# Shaping a minibinder against a YokE-like PH domain

Our target was a YokE-like PH domain-containing protein from an unclassified member of Candidatus Saccharibacteria, and the sequence used may be just one domain of it.

Target sequence: MDKGTEKLYDVAIKAHDILFSANTVFPFTLFPNTITIDREKVTIVHRPFFRMAKIVSVRIHDLLNVESDVGPFFGTLHLTSRYFLNNPESINFLWRSETAKAQRLLQGYIIAQHEKVNCSNIPKDELIVLLDDLGRGASD

The site combined an exposed strand with neighboring loops rich in phenylalanine. Facing it was a 72-residue minibinder, which laid a strand alongside the target's and set two helices against the loops.

Starting binder: EIIDKDGYEVIYIPEGSLEENIEEFDELAERLLKAAGGNKKLRKLVNLILEFNLEEAIEEYEEYEEYEEENQ

This is the structural model for those sequences.
């Protein structure tokens, strides 16, 4: 089996552990942008034109900060990595509740990394609850 | 090969030229404005949304062109 096929198989296996996914709201974005969080990375898909996409993946290990700007109906996430401090990656016009959930999960991951918690052995459903709880800690 | 040089991965999937993509955008914009009908406030809101999205889309296309030049 060649190396390219092995990489695709590995990506497909990891994609099955999606912890969270959300699309931006039409018509405030004309084509859906997507944020996806799995065990290894955060992926943001931007679709500025019908026939064009930009896919950005940030490894969770490299994630330093997550911020949200939340309005009455919608929110925006801003991600900061140690490699792009000056140009944070963002996704706008998610539903307010989806913005908050994504922020809590990513904040939970950042906290878990600072505390050196090994998340790889935690089942998916328990991991989602743990990360959500960790991300809420500052708000209580 | 997965590139880990900048601590993240970026993949572009472009089809068509900037001009072709703007033409398709304009066709969608016309349909949205027609759906707004004669409501002046709704048409103004739709135009603001369209201007913002188009400006962002052109910036993204220009970013892609810079990326492609650096990799040729």
């Amino acid at each position: 089996m060649d190396k390219g096929t092995e990489k695709l198989y590995d990506v497909a296996i990891k994609a099955h552990d999606i912890l969270f996914s959300a699309n931006t709201v039409f018509p405030f974005t004309l084509f859906p942008n997507t944020i996806t969080i799995d065990r290894e990375k955060v992926t943001i898909v931007h679709r500025p034109f019908f026939r064009m996409a930009k896919i950005v993946s940030v490894r969770i290990h490299d994630l330093l900060n997550v911020e949200s700007d939340v309005g009455p109906f919608f929110g925006t996430l801003h991600l900061t990595s140690r490699y792009f401090l000056n140009n944070p990656e963002s996704i706008n016009f998610l539903w307010r509740s989806e913005t908050a959930k994504a922020q809590r999960l990513l904040q939970g991951y950042i906290i878990a990394q600072h505390e050196k918690v090994n998340c790889s052995n935690i089942p998916k459903d328990e991991l989602i609850v743990l990360l959500d709880d960790l991300g809420r800690g500052a708000s209580d | 090969e997965i590139i880990d040089k900048d601590g993240y991965e970026v993949i572009y999937i472009p089809e068509g030229s900037l001009e072709e993509n703007i033409e398709e955008f304009d066709e969608l914009a016309e349909r949205l404005l027609k759906a707004a009908g004669g409501n002046k406030k709704l048409r103004k809101l739709v135009n603001l949304i369209l201007e913002f999205n188009l400006e962002e889309a052109i910036e993204e296309y220009e970013e892609y062109e810079e990326y492609e030049e650096e990799n040729q």

Every structure and binding effect you will meet here was computed rather than measured. Each trial made a pair of changes to the binder and was compared with the best design so far.

## The strand and the loop around target F28

We began with V10M+L45F. On the binder's strand, V10 rested against target K54 and V56, while L45, in the second helix, had no lasting contact with the target. Predicted binding by this variant surpassed that of the starting design, and both changes were carried forward. M10 kept the valine's partners, and F45 reached target F28. Pairing these aromatic rings plausibly buried more greasy surface, though we cannot divide the credit between the changes.

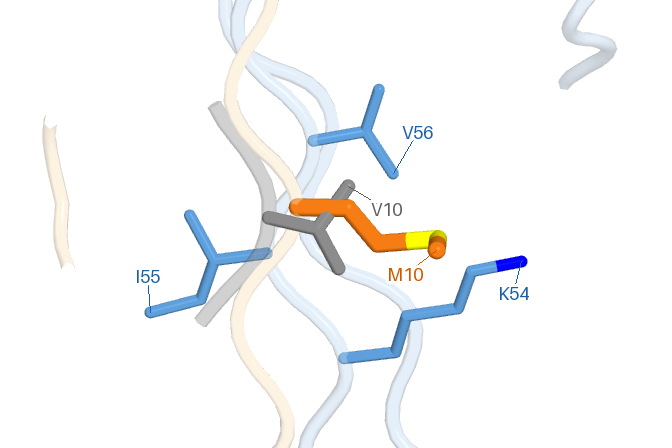
V10M beside target K54, I55 and V56, with the old side chain gray, the new one orange and target residues blue, as in all close-ups. Here and below, any dashes link polar atoms that lie close in one sampled model; the discussion ignores those that don't recur across predictions.

Trial 2 was F52I+N53I, in the second helix. F52 only grazed target F28 and F93, whereas N53 lay on target L30 and hydrogen-bonded to its backbone. Carrying these changes, the binder was predicted to bind far worse, and the pair was dropped. No reliable bound arrangement emerged. Isoleucine cannot make asparagine's side-chain hydrogen bond, which offers one possible reason.

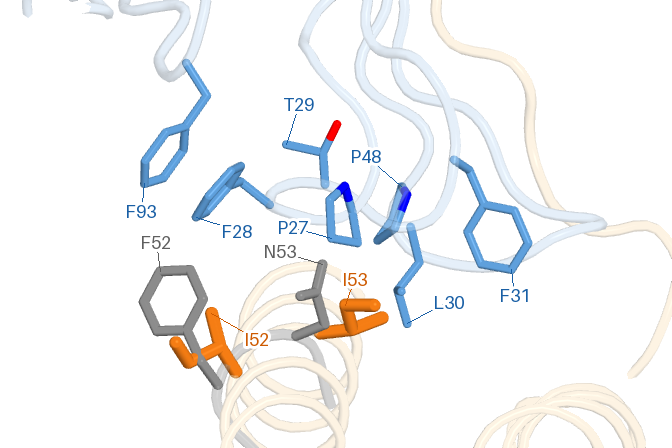
N53I and F52I laid onto the earlier design's pose, near target F28, L30 and F93.

## Around target R51, F49 and the strand edge

Trial 3 tried E15R+E20D. The binder's loop residue E15 touched target R51 and shared a backbone hydrogen bond with it, and E20, in the first helix, formed a salt bridge to the same arginine. In the model, the changes rendered the binder less sticky and were discarded. R15 put positive charge beside R51, and the shorter D20 no longer reached it. Attraction had probably given way to repulsion.

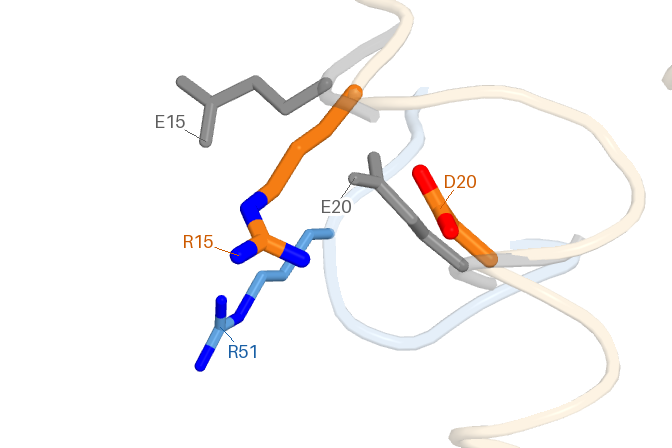
E15R and E20D with target R51.

Next came M10F+N21F. M10 lay across target K54 and V56, and N21, in the first helix, touched target F49. The pair made predicted binding much weaker and was set aside. The model could not place this binder with confidence, so crowding by either bulky ring remained a guess.

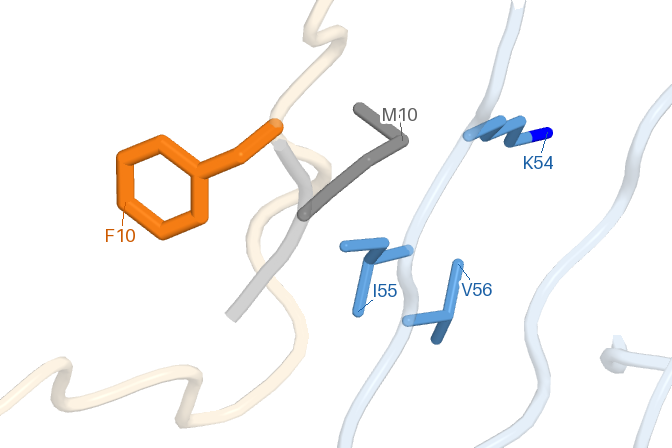
M10F beside target K54, I55 and V56.

Trial 5, I22F+A57T, involved both helices. I22 touched target F49, and A57 sat against target P48 and F49. Computed binding fell far behind that of the best design so far, which we kept. Again there was no trustworthy complex to inspect. Both replacements were larger, so space around F49 may have been tight.

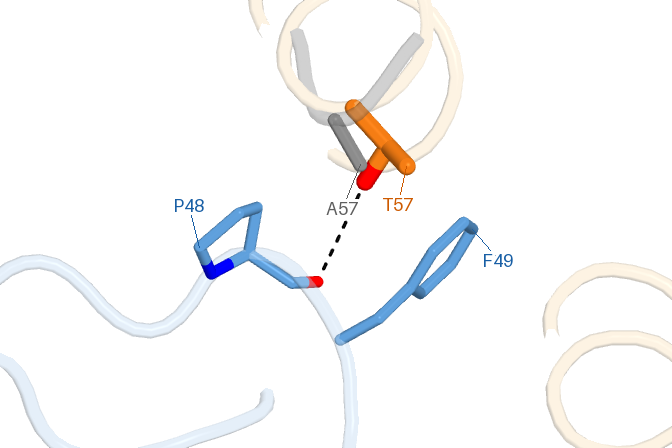
A57T beside target P48 and F49.

Trial 6 returned to the binder's strand with E9D+Y12S. E9 paired its backbone with target S57, and Y12 covered target M52 and K54. Carrying these changes, the binder was expected to bind worse, and neither was retained. D9 lost the backbone bond, and S12 hardly met the target. Aspartate is a poor strand former and serine offers little surface, so both may have loosened this edge.

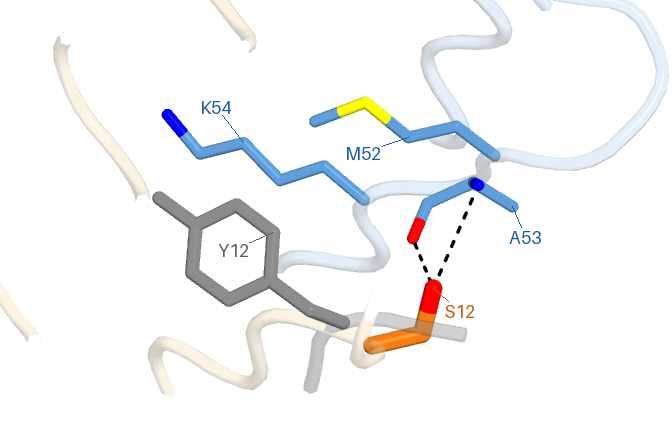
Y12S beside target M52, A53 and K54.

In trial 7, G16A+L28V, the loop residue G16 merely brushed target R51, while L28, in the first helix, lay against target L30 and F31. The changes rendered the modelled binder stickier, and this became the best design so far. A16 now rested on R51 and made a backbone hydrogen bond to it, and binder N21 also engaged that arginine and its backbone. V28 retained only F31. Alanine is less flexible than glycine and may have steadied the loop, although it was never tested alone.

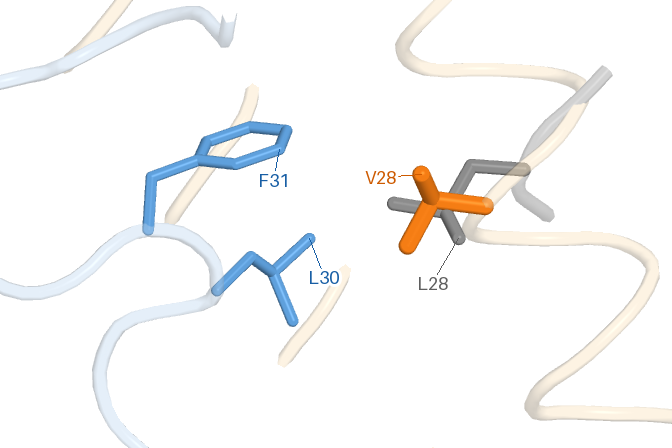
L28V beside target L30 and F31.

## The acidic residues and their neighbors

Trial 8 was E24M+E60Q. In the first helix, E24 lay along target R51 and formed a salt bridge with it. In the second, E60 touched target P48 and bridged to target K54. The pair made computed binding much weaker and was rejected. M24 touched target F50 and R51, and Q60 stayed on P48, but neither carried a charge. Since binder E63 took up a bridge to K54, the loss at R51 seemed the likelier cost.

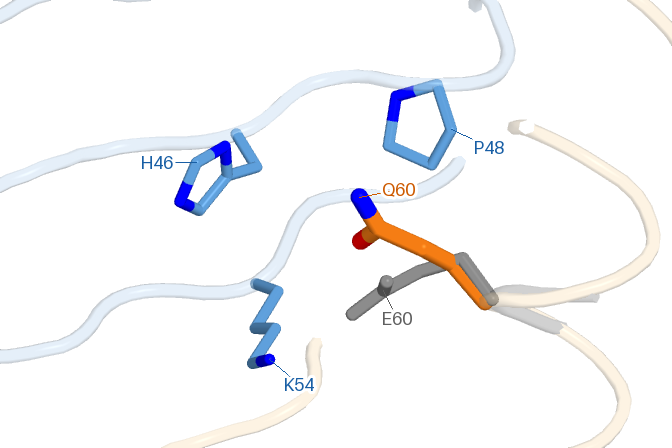
E60Q with target H46, P48 and K54.

Trial 9 combined F45L+E60D, changing the ring on target F28 and, again, the glutamate at target P48 and K54. Predicted binding trailed that of the best design so far by a wide margin, so both old residues stayed. L45 lost touch with the target. D60 kept P48 but ceded K54 to binder E63. The result fitted a useful role for F45, without isolating it.

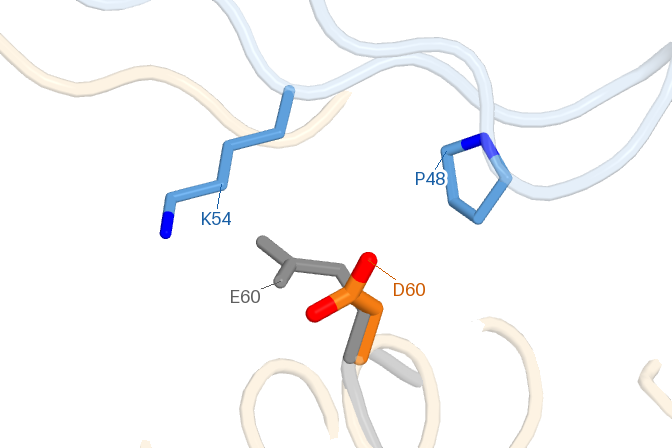
E60D with target P48 and K54.

Then came Y12E+E24H, at the tyrosine over target M52 and K54 and the glutamate paired with target R51. With these changes the binder was predicted to bind far worse, and we left them behind. E12 only skimmed target A53, while H24 turned to target F31 and F50. Losing both aromatic cover and a salt bridge probably outweighed those new contacts.

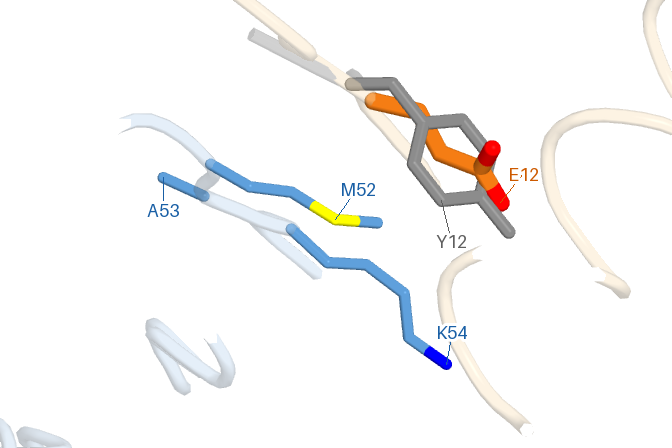
Y12E beside target M52, A53 and K54.

## The second helix against target P48 and F49

Trial 11 was I49V+A57L. Binder I49 touched target P27 and F28, and A57 nestled against target P48 and F49. In the model, the pair left the binder much less sticky, and it was dropped. V49 lost P27. L57 additionally reached target M52, but binder L18 and I22 came away from F49. The larger side chain may have pried the first helix off that ring, so a new contact need not mean a better fit.

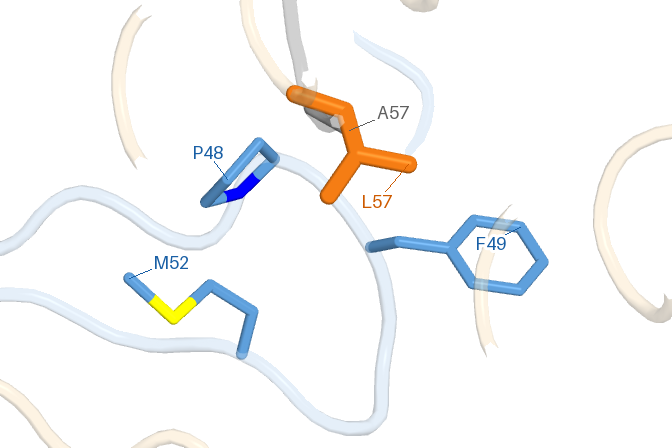
A57L with target P48, F49 and M52.

In trial 12, E9K+L54S, binder E9 was backbone-bonded to target S57, and binder L54 leaned on target F49. The changes made predicted binding far weaker and were not kept. K9 preserved the backbone bond, while S54 made no steady contact. Putting a small polar group in place of leucine may have disturbed the hydrophobic packing, though the charge reversal could also have mattered.

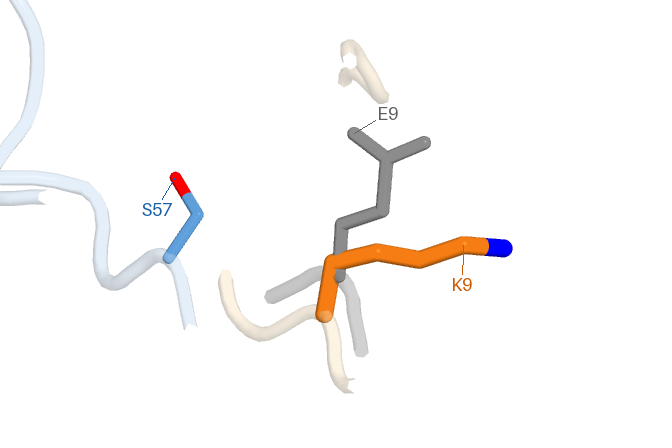
E9K beside target S57.

Trial 13 tried A57S+Y61W. A57 touched target P48 and F49, and Y61, a helical turn along, touched target F49 and M52. Computed binding surpassed that of the best design so far, and both changes were adopted. Binder S57 kept the alanine's contacts and added a hydrogen bond to the backbone of P48. W61 met the tyrosine's partners with a broader ring, while binder L54 slipped off F49. A compact hydrogen-bond donor and a larger aromatic surface could each have helped.

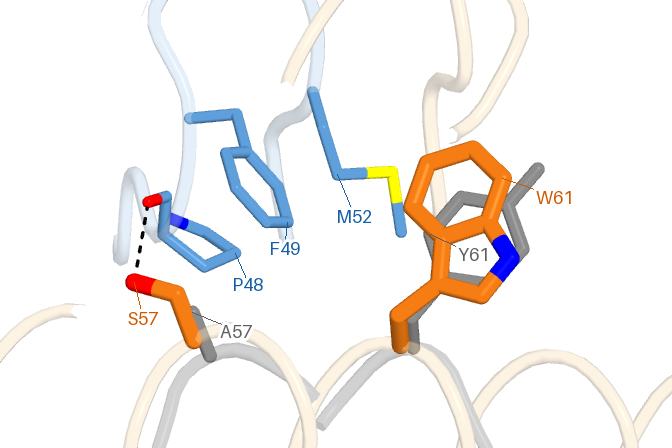
A57S and Y61W with target P48, F49 and M52.

Trial 14 followed with L50M+S57L. Binder L50 lay on target L30, and binder S57 held its new bond to target P48. Carrying this pair, the binder was expected to bind far worse, and it went no further. No dependable complex was predicted. Leucine removed the hydroxyl and added bulk, echoing the threonine and leucine tried here earlier, although each had come with another change.

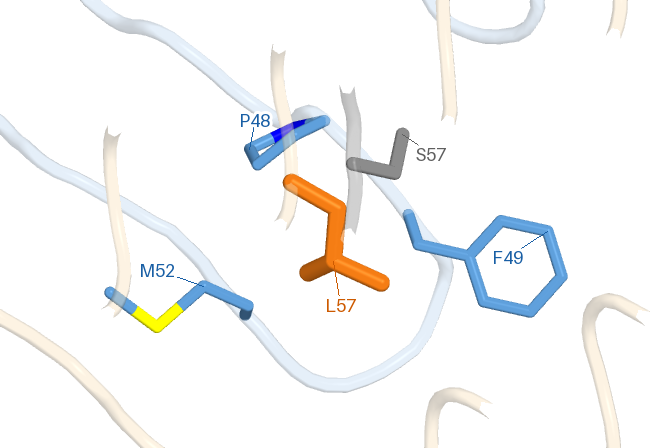
S57L beside target P48, F49 and M52.

## The flanks around target R51 and K54

Trial 15 was M10L+E24D. M10 touched target K54 and V56, and E24 lay along target R51 in a salt bridge. The changes rendered the modelled binder about as sticky as before, so the best design so far stood. L10 kept only K54, while D24 touched target F50 and preserved the bridge. This suggested that charge mattered more than length at position 24.

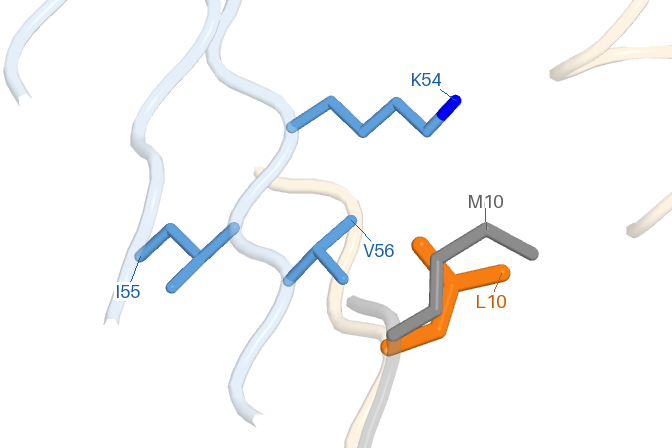
M10L beside target K54, I55 and V56.

In trial 16, P14A+L42A, P14 ended the binder's strand and just brushed target R51 and M52, while L42, in the second helix, made no regular target contact. The pair made predicted binding weaker and was discarded. The alanines were similarly uninvolved, so their own contacts did not explain it. Binder E15 and N21 did lose interactions with R51, hinting that proline's rigidity or leucine's internal packing had supported the binder's shape.

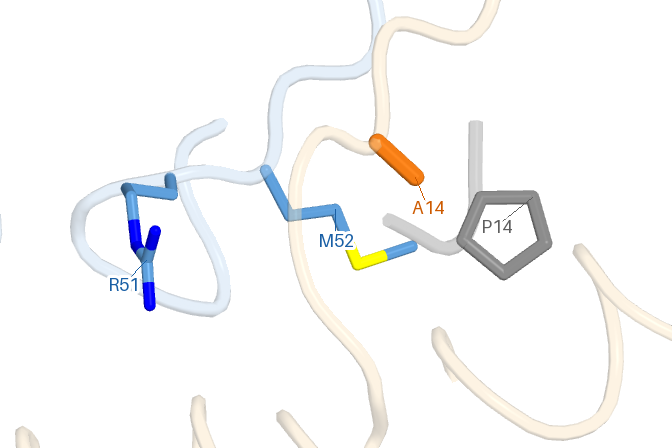
P14A beside target R51 and M52.

Trial 17 tried I58V+E60Y in the second helix. I58 scarcely touched target F49, and E60 met target P48 and bridged to target K54. Computed binding resembled that of the best design so far, which stayed in place. V58 remained marginal. Y60 lay against target H46, P48 and K54 and hydrogen-bonded to H46, while binder E63 bridged to K54. An acid at position 60 thus appeared dispensable, at least when other contacts replaced it.

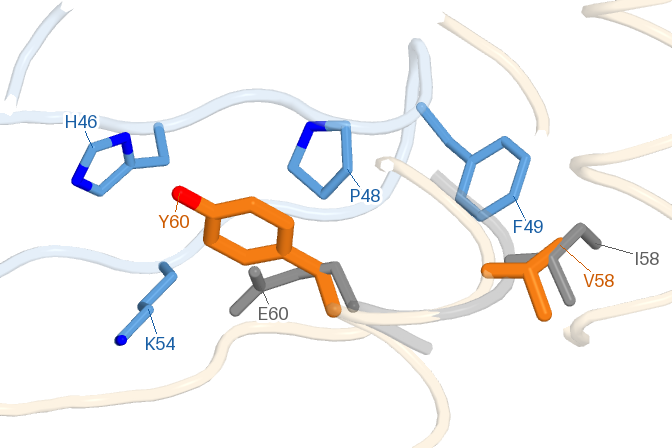
E60Y and I58V with target H46, P48, F49 and K54.

Trial 18, Y12K+F45Y, changed the ring over target M52 and K54 and the ring against target F28. With this pair the binder was predicted to bind far worse, and both changes were dropped. Its placement on the target was uncertain. Lysine may have been repelled by K54, or tyrosine's hydroxyl may have been unwelcome among the loop's greasy side chains.

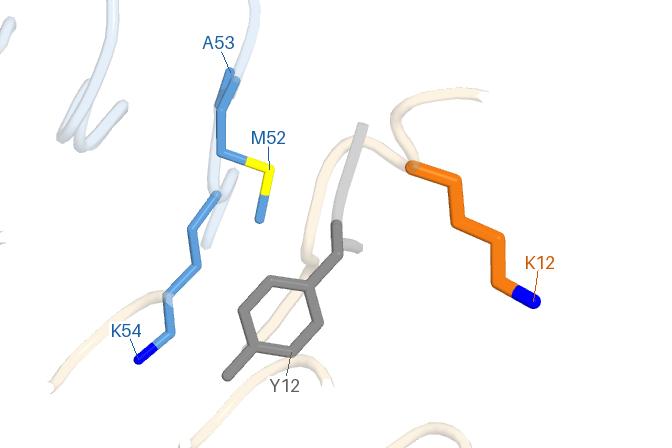
Y12K laid onto the earlier design's pose, beside target M52, A53 and K54.

Trial 19 was E20K+E24K, in the first helix. By now E20 only grazed target R51, but E24 still formed its salt bridge there. In the model, the changes rendered the binder less sticky, and they were not adopted. K20 had no steady contact, and K24 touched target F50 instead of R51. Positive charge presumably suited this arginine's surroundings poorly.

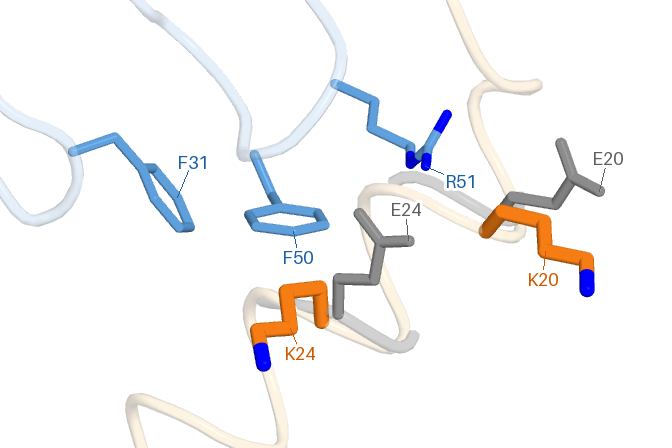
E24K and E20K with target F31, F50 and R51.

## The interface as a whole

The overall best design came from trial 13 and carried V10M+G16A+L28V+L45F+A57S+Y61W. It was predicted to bind far better than the starting design, with a confidently modelled interface.

Final binder: EIIDKDGYEMIYIPEASLEENIEEFDEVAERLLKAAGGNKKLRKFVNLILEFNLEESIEEWEEYEEYEEENQ

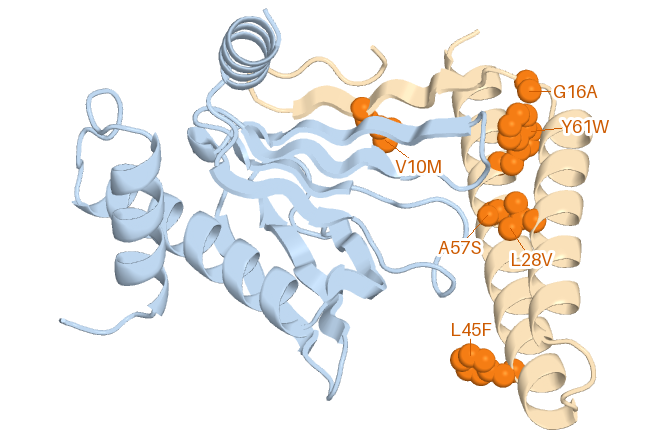
The final complex, with the target pale blue, the binder pale orange and side chains that differ from the start as orange spheres.

So what did this target want? Remembering that changes always came in pairs, we can say that the predictions favored a binder strand joined backbone to backbone with target A53, I55 and S57. Along it they favored tyrosines at binder positions 8 and 12, and methionine, or perhaps leucine, at 10. At target R51 they favored an acid at binder position 24, with P14, A16 and N21 apparently shaping the fit.

Over the target's loops, the predictions favored hydrophobic cover: binder L18, I22, F25 and W61 around target F49, and binder F45 and I49 against target F28. Set within that cover, binder N53 and S57 supplied hydrogen bonds to the target's backbone. Position 60 accommodated glutamate or tyrosine.

The predictions argued against positive charge near target R51, against small or charged replacements for binder Y12, against giving up binder N53 or F45, and against anything bulkier than serine at binder position 57.